The target was a bacterial GIY-YIG domain-containing protein.

Target sequence: MRDYNFFVYITTNPKKTVLYVGVTNDLYTRMNQHYEDCKGKKKTFAGRYFCYNLIYFERHSYINHAIEREKEIKGWTRDKKVKLIDEFNPEWNFLNDEI

Starting binder sequence: QYYSDKEIKEVLKKIKTEGQRELIKLFKKIYGDKEGEKEAKKKVRRLKRMVIFFGQYLNFEILMQLVEKLAKLVMKDKKHQKEVVEIFKKVLSQ

Backbone model:
């Protein structure tokens, strides 16, 4: 069944040393949640490791494809994740204000 | 009214291939070979990100609005803004 936008994304901490892979149907709201997690609660991985800077995203039309892709990327080595990011966002700009 | 998933993938392909090629030609004339190619590729990546984010809320009218917004952001000269818009109008209207 069609839902319109599912995003598999990668965020990082300010020093770009930790990578977090996630999936969401609302990229803007999710990025705000990660930022708030870092400010106050820090219960989540993203909050504990300050991974609120968006550096990669891709769109899927179906939730099962997005979940499978998220699992695939989570299983990659850092080098493979870095190659994906480099092709998409070679300057590693924080993309939060573009969404 | 909105693009299907297949149509979004086709738009992204056209932007990356023909769109990028034509934008590089324009930017080399404006900024020189090295800087023109570098800047054109940056703008293509930004346009692609806009398209990916809009996803299935995109159609041709909205796509051309995104192209116009990008042209205004990146080109100070209105003549060059129009040239950018015309490149993508031709590439994406098919």
């Amino acid at each position: 069944m069609r839902d319109y936008n599912f995003f598999v994304y990668i965020t990082t901490n300010p020093k770009k040393t930790v990578l977090y892979v996630g999936v969401t149907n609302d990229l803007y709201t999710r990025m705000n949640q990660h930022y708030e997690d870092c400010k106050g609660k820090k219960k989540t991985f993203a909050g504990r490791y300050f991974c609120y800077n968006l550096i990669y995203f891709e769109r899927h039309s179906y939730i099962n494809h997005a979940i499978e892709r998220e699992k695939e990327i989570k299983g990659w080595t850092r080098d493979k994740k870095v190659k994906l990011i480099d092709e998409f966002n070679p300057e590693w700009n924080f993309l939060n204000d573009e969404i | 009214q909105y693009y299907s998933d297949k149509e979004i993938k086709e738009v992204l392909k056209k932007i990356k291939t023909e769109g990028q090629r034509e934008l590089i030609k324009l930017f080399k004339k404006i900024y020189g070979d090295k800087e023109g190619e570098k800047e054109a590729k940056k703008k293509v990546r930004r346009l692609k990100r806009m398209v990916i984010f809009f996803g299935q809320y995109l159609n041709f009218e909205i796509l051309m609005q995104l192209v116009e917004k990008l042209a205004k952001l990146v080109m100070k000269d209105k003549k060059h803004q129009k040239e950018v818009v015309e490149i993508f109008k031709k590439v994406l209207s098919q």

All structures and binding effects here were computed, not measured, and may be mistaken.

The first mutant had histidine in place of Lys16, in the binder's first helix, and was predicted to bind much worse than the starting design. The lysine had only grazed target Glu87, and the mutant could not be placed reliably on the target. So faint a contact did not explain so large a loss.

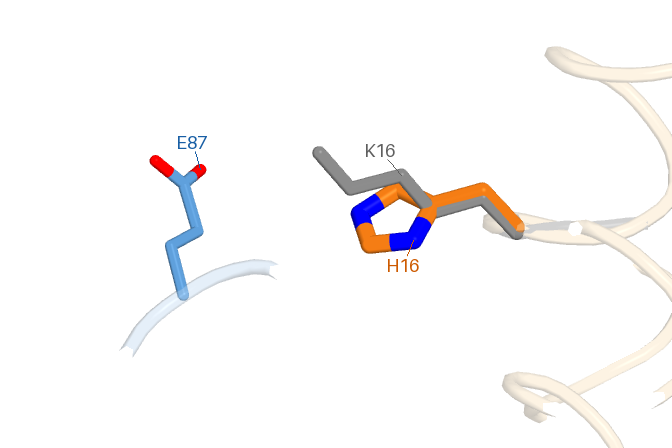
Histidine in place of binder Lys16, overlaid on the earlier pose near target Glu87, with the old side chain gray, the new one orange and target residues blue. The close-ups each come from a single predicted structure, whose polar contacts are dashed; a bond that most other predictions lack is treated as absent in the text.

Isoleucine in place of Arg49, in the binder's second helix, was predicted to weaken binding greatly. The arginine had rested against target Phe57, Phe88 and Leu95 while forming a salt bridge with Glu98. No dependable pose emerged with isoleucine, which is hydrophobic but lacks arginine's reach and charge.

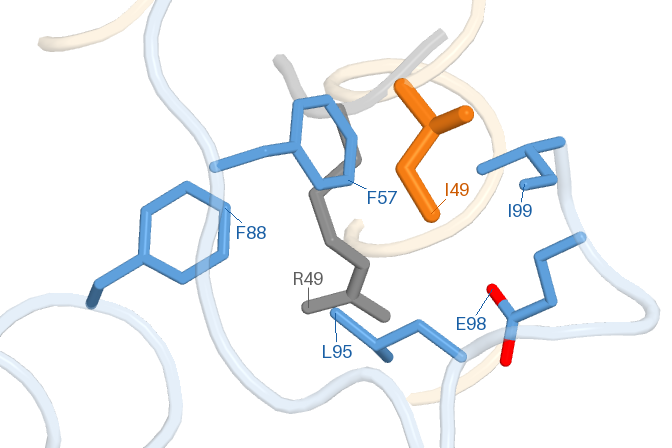
Isoleucine in place of binder Arg49, with target Phe57, Phe88, Leu95, Glu98 and Ile99.

Glutamate in place of Arg49 also gave a far poorer predicted binder, with an uncertain pose. In the original arrangement, its negative charge would have faced target Glu98 beside a hydrophobic patch. Together, these edits suggested that the site favored a long aliphatic stem with a positive tip.

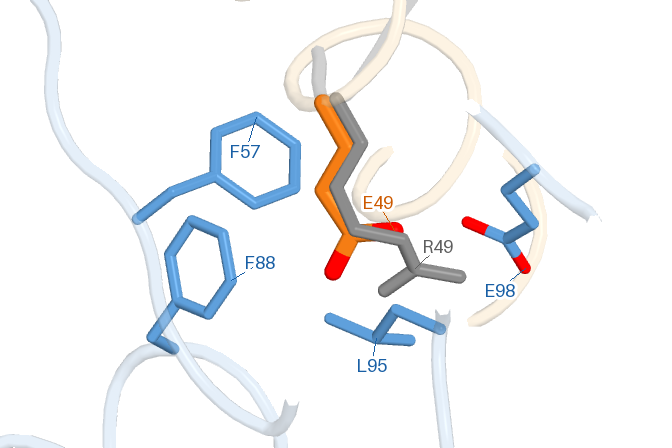
Glutamate in place of binder Arg49, overlaid on the earlier pose near target Phe57, Phe88, Leu95 and Glu98.

With glutamate in place of Ile52, in the second helix, the binder was predicted to bind much worse. Isoleucine had lain against target Phe57 and Glu58. The mutant's placement was unresolved, but partly burying a carboxylate beside an aromatic ring and another acid would probably be costly.

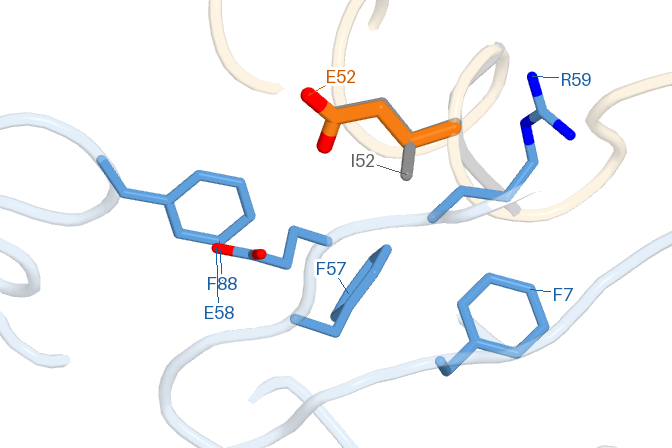
Glutamate in place of binder Ile52, overlaid on the earlier pose near target Phe7, Phe57, Glu58, Arg59 and Phe88.

Arginine in place of Lys42, together with leucine in place of Gly55, was predicted to diminish binding sharply. Lys42, in the binder's second helix, had formed a salt bridge with target Glu91, while Gly55, in the following loop, had brushed target Asn5 and Arg59. Arginine preserved the charge, whereas leucine might have crowded the loop, but with paired edits and no trustworthy pose, neither could be blamed alone.

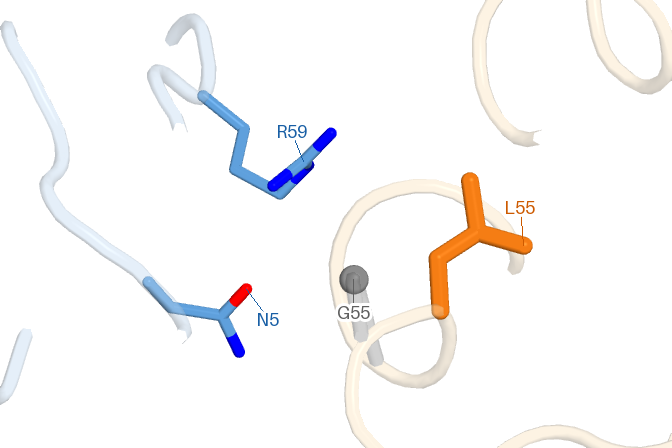
Leucine in place of binder Gly55, overlaid on the earlier pose near target Asn5 and Arg59.

Lysine in place of Phe54, at the end of the binder's second helix, was predicted to strengthen binding greatly. Both residues hydrogen-bonded to target Asn5 through their backbone. Nearby, binder Gln56 exchanged its hydrogen bond to target Ser61 for one to the backbone of target Tyr4, and binder Ile52 lost contact with target Glu58.

Lysine may have suited a position with no target surface to cover better than phenylalanine did, letting the adjacent loop settle differently, though the contacts did not establish this. The mutant became the current lead, and Lys54 was carried forward.

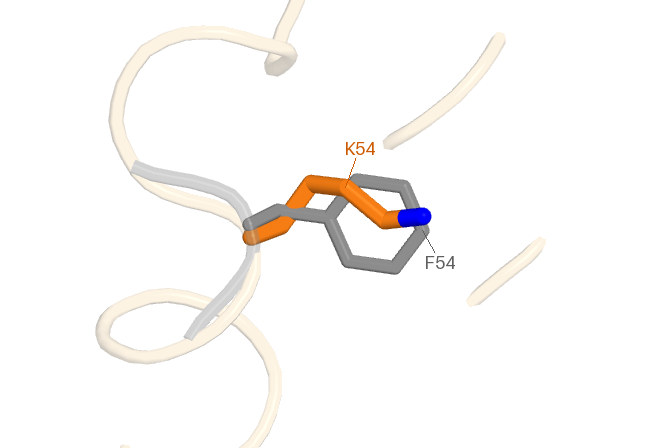
Lysine in place of binder Phe54, with no target residue near enough to be drawn.

A mutant with lysine in place of Arg46 and aspartate in place of Gln56 was a poorer predicted binder than the current lead. In the second helix, Lys46 kept the salt bridge to target Glu98 but lost arginine's packing against it. In the loop, Asp56 retained the backbone hydrogen bond to target Asn5 and gained salt bridges with target Arg2 and Arg59, while losing target Asp3 and Tyr4. New charge pairs thus did not guarantee a gain, although the responsible edit was unclear.

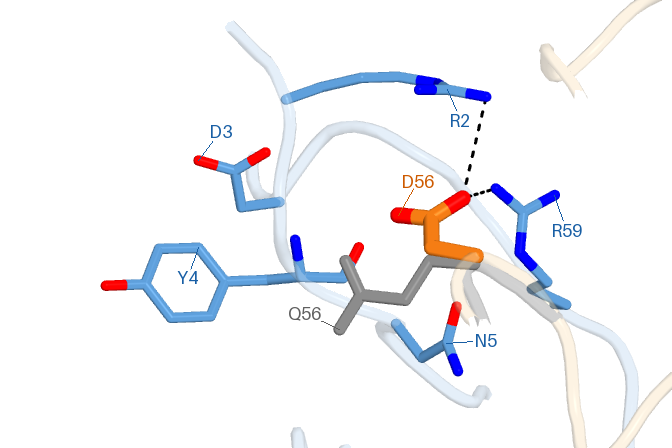
Aspartate in place of binder Gln56, with target Arg2, Asp3, Tyr4, Asn5 and Arg59.

Combining lysine in place of Asp5 with asparagine in place of Arg49 was predicted to weaken binding severely. Asp5, in the binder's first helix, had made a salt bridge with target Arg59 and a hydrogen bond to target Ser61. No reliable pose was found. Lysine could have repelled target Arg59, and the short, neutral asparagine could not have replaced the salt bridge to target Glu98.

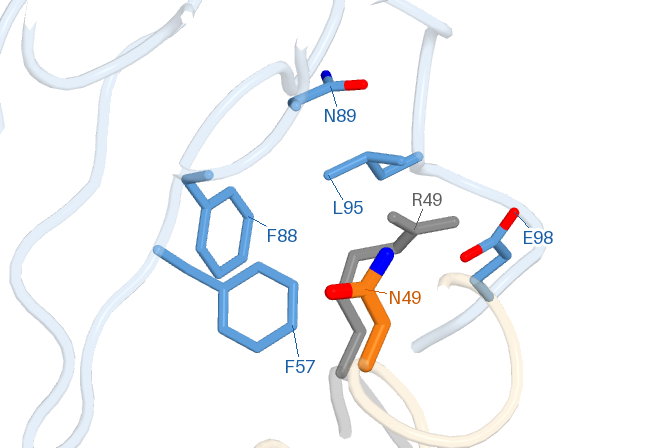
Asparagine in place of binder Arg49, with target Phe57, Phe88, Asn89, Leu95 and Glu98.

Proline in place of Asp5 made a much poorer predicted binder. The salt bridge to target Arg59 vanished, and the hydrogen bond to target Ser61 dwindled to a passing touch. This lone edit pointed to the value of aspartate's polar contacts, though proline's ring may also have altered the start of the helix.

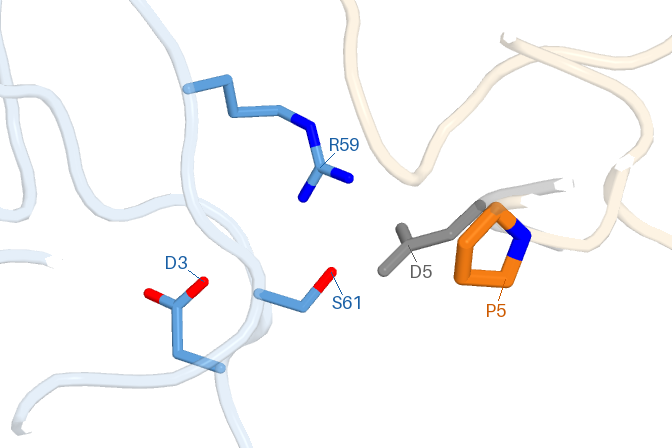
Proline in place of binder Asp5, with target Asp3, Arg59 and Ser61.

Serine in place of Gly55 was predicted to diminish binding. Like glycine, serine hardly met the target, but its neighbors suffered: binder Lys54 lost its backbone hydrogen bond to target Asn5, and binder Gln56 lost its packing and hydrogen bond with target Tyr4. Glycine probably allowed a loop shape that residues with side chains adopt less easily.

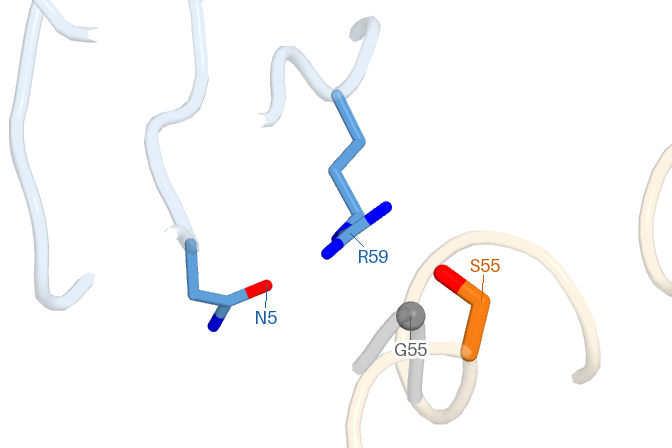
Serine in place of binder Gly55, with target Asn5 and Arg59.

Asparagine in place of both Gln56 and Tyr57 left predicted binding about the same. Binder Asn56 gave up the contacts with target Asp3 and Tyr4, but kept the backbone hydrogen bond to target Asn5 and added a hydrogen bond to target Arg59. Binder Asn57 bonded to target Arg2, whereas tyrosine had only skimmed target Asn5. Gains and losses may have balanced, and neither edit was kept.

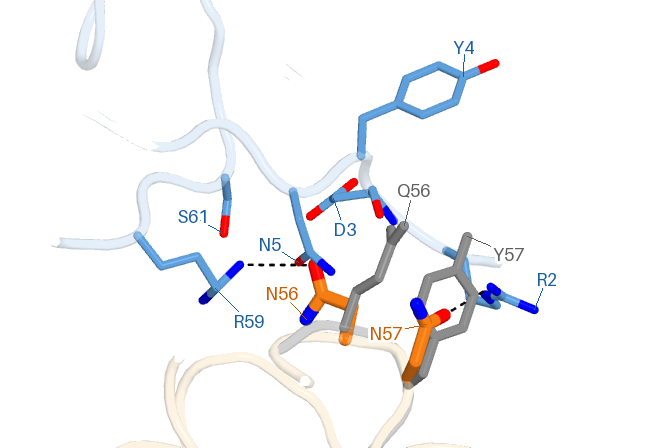
Asparagine in place of binder Gln56 and Tyr57, with target Arg2, Asp3, Tyr4, Asn5, Arg59 and Ser61.

With arginine in place of Asp5 and valine in place of Arg45, the binder was predicted to bind far worse. Arg5 lost aspartate's bonds and merely brushed target Ser61 and Tyr62. In the second helix, the short Val45 scarcely reached target Pro90, against which arginine had rested. Binder Arg49 also left target Phe57 and hydrogen-bonded to the backbone of target Phe88. Charge reversal and looser packing could both have contributed.

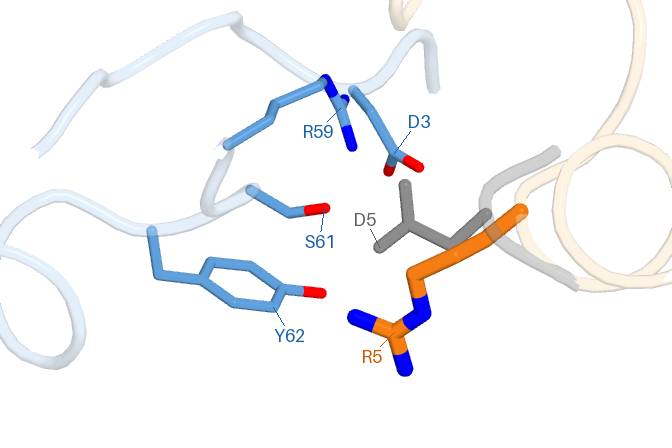
Arginine in place of binder Asp5, with target Asp3, Arg59, Ser61 and Tyr62.

Lysine in place of Arg46, this time with proline in place of Gln56, was predicted to weaken binding greatly. Lys46 again kept only the salt bridge to target Glu98. Proline lay against target Asn5 and Arg59, but binder positions 54 and 56 both lost their backbone hydrogen bonds to Asn5. Since the same lysine had fared less badly alongside aspartate, the extra loss probably reflected proline's rigid backbone and missing amide hydrogen.

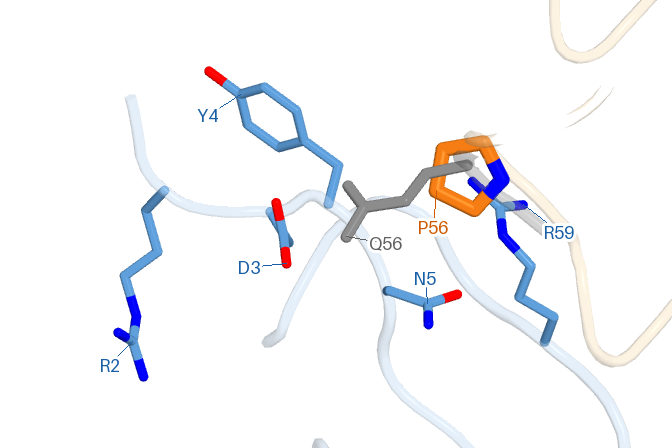
Proline in place of binder Gln56, with target Arg2, Asp3, Tyr4, Asn5 and Arg59.

Phenylalanine in place of Tyr2, together with glutamate in place of Lys41, was predicted to boost binding. Neither position, one in the binder's opening loop and the other in its second helix, touched the target consistently before or after. Binder Gln56 gained a hydrogen bond to the backbone of target Asn5, suggesting an indirect effect that could not be assigned to either edit. This mutant became the current lead, carrying both edits forward with Lys54.

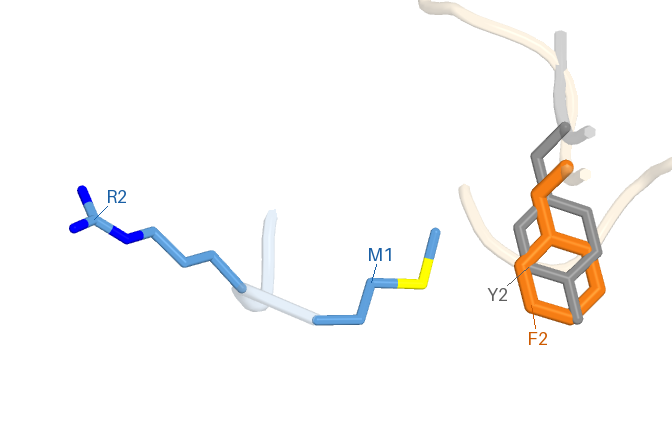
Phenylalanine in place of binder Tyr2, with target Met1 and Arg2.

Tryptophan in place of Asp5 gave a much poorer predicted binder than the current lead. Its ring leaned on target Arg59, but the salt bridge and the hydrogen bond to target Ser61 were gone. Binder Gln56 also lost its bonds to the backbone of target Tyr4 and Asn5. Aromatic bulk apparently could not substitute for a small, charged partner.

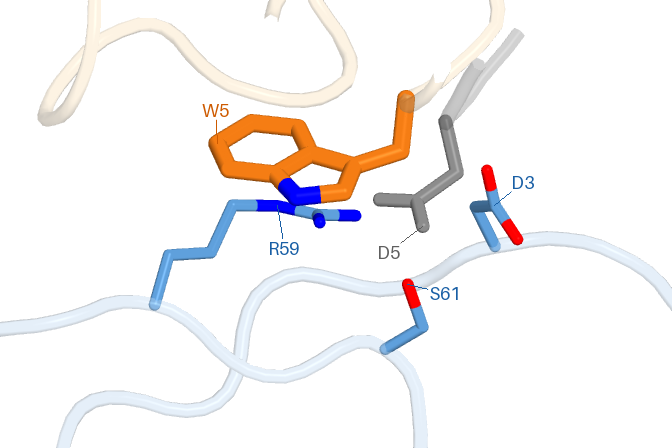
Tryptophan in place of binder Asp5, with target Asp3, Arg59 and Ser61.

A mutant with isoleucine in place of Asp5 and threonine in place of Ile52 was predicted to bind much worse. Nonpolar Ile5 only grazed target Ser61, while Thr52, branched like isoleucine, still sat against target Phe57. Binder Gln56 lost its bond to the backbone of target Asn5. Removing aspartate might have sufficed to explain the result, leaving threonine's effect unknown.

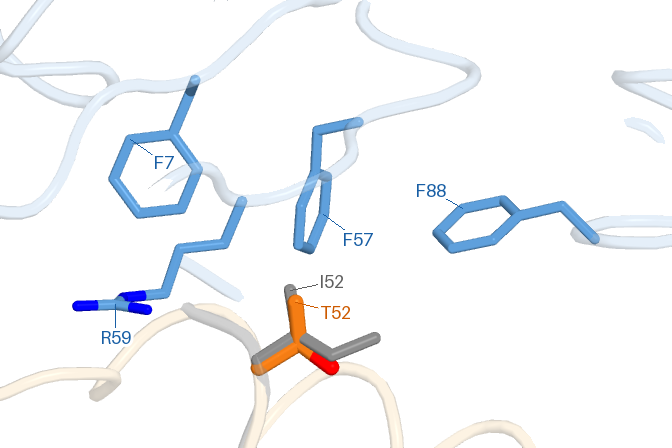
Threonine in place of binder Ile52, with target Phe7, Phe57, Arg59 and Phe88.

Pairing tyrosine in place of Asp5 with arginine in place of Lys54 was predicted to diminish binding steeply. The complex was too uncertain for new contacts to be read. Tyrosine removed the charge that had paired with target Arg59, consistent with earlier losses, so the more conservative arginine edit could not be judged separately.

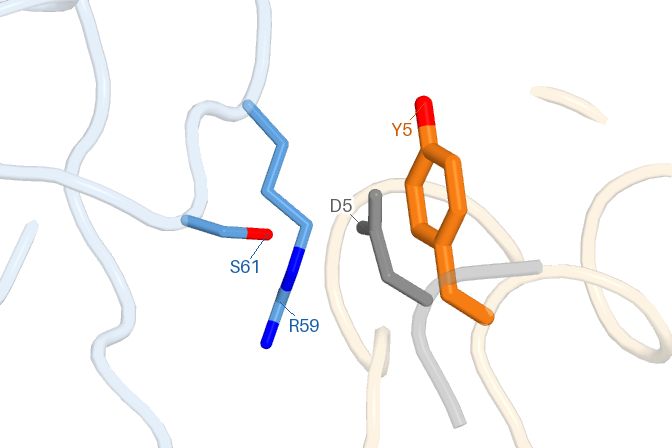
Tyrosine in place of binder Asp5, with target Arg59 and Ser61.

Serine in place of Asp5, with isoleucine in place of Phe53, produced a poorer predicted binder. Serine lacked the salt bridge but hydrogen-bonded to target Arg59 and Ser61, perhaps explaining why the loss was milder than with other replacements of Asp5. In the second helix, Ile53 kept phenylalanine's contacts with target Phe57 and Ile99 but no longer reached target Leu27. Binder Gln56 also lost its bond to the backbone of target Asn5.

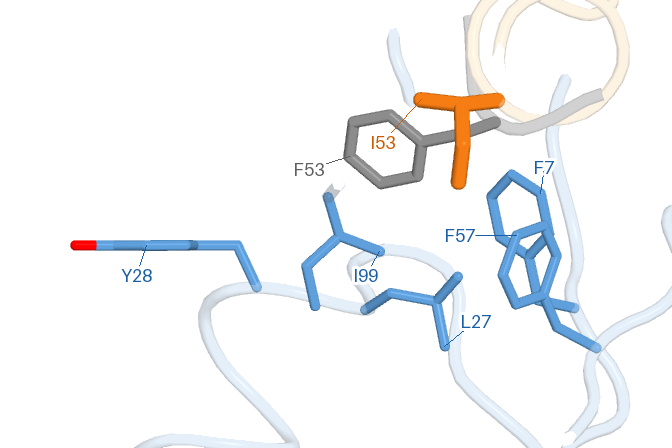
Isoleucine in place of binder Phe53, with target Phe7, Leu27, Tyr28, Phe57 and Ile99.

Alanine in place of Ser4, in the binder's opening loop, left predicted binding essentially unchanged. Neither residue made lasting contact with the target. Binder Gln56 lost its bond to the backbone of target Asn5 here too, suggesting that this bond alone mattered little. The edit was not kept.

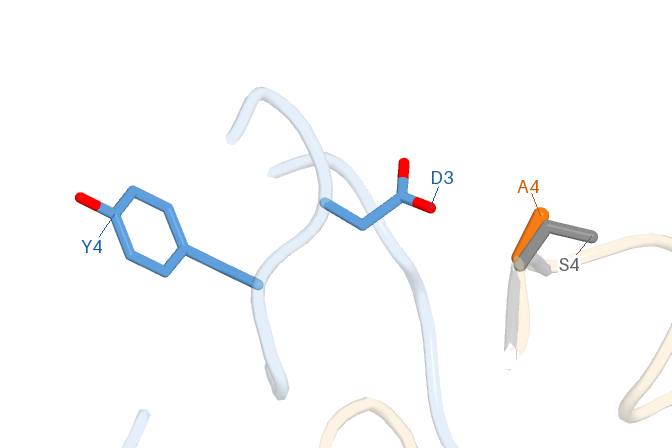
Alanine in place of binder Ser4, with target Asp3 and Tyr4.

The best design overall had phenylalanine in place of Tyr2, glutamate in place of Lys41 and lysine in place of Phe54. It was predicted to bind far better than the starting design, with a confidently modelled interface.

Final binder sequence: QFYSDKEIKEVLKKIKTEGQRELIKLFKKIYGDKEGEKEAEKKVRRLKRMVIFKGQYLNFEILMQLVEKLAKLVMKDKKHQKEVVEIFKKVLSQ

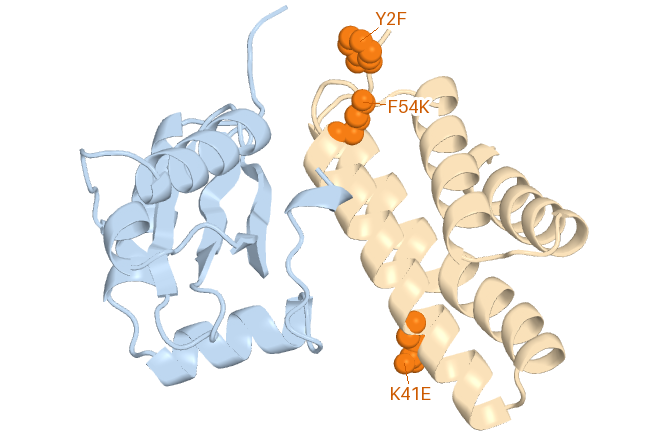
The whole final complex, with the target pale blue, the binder pale orange and side chains that differ from the start as orange spheres.

Against this target, the predictions favored a small acidic residue at binder position 5, where aspartate engaged target Arg59 and Ser61, and a long, positive one at 49, where arginine covered target Phe57, Phe88 and Leu95 and paired with Glu98. Hydrophobic binder residues Ile52 and Phe53 extended the packing around target Phe57. Binder Lys42, Arg45 and Arg46 met target Glu91, Pro90 and Glu98, respectively, although none was edited alone.

Near the target's N-terminus, the predictions favored lysine over phenylalanine at binder position 54, glycine at 55 and an amide side chain at 56, with backbone hydrogen bonds to target Asn5 intact. They argued against replacing binder Asp5 or Arg49, placing an acid at 52, or adding bulk or proline to the loop at 55 and 56. They also disfavored histidine at binder position 16, for reasons the contacts did not reveal.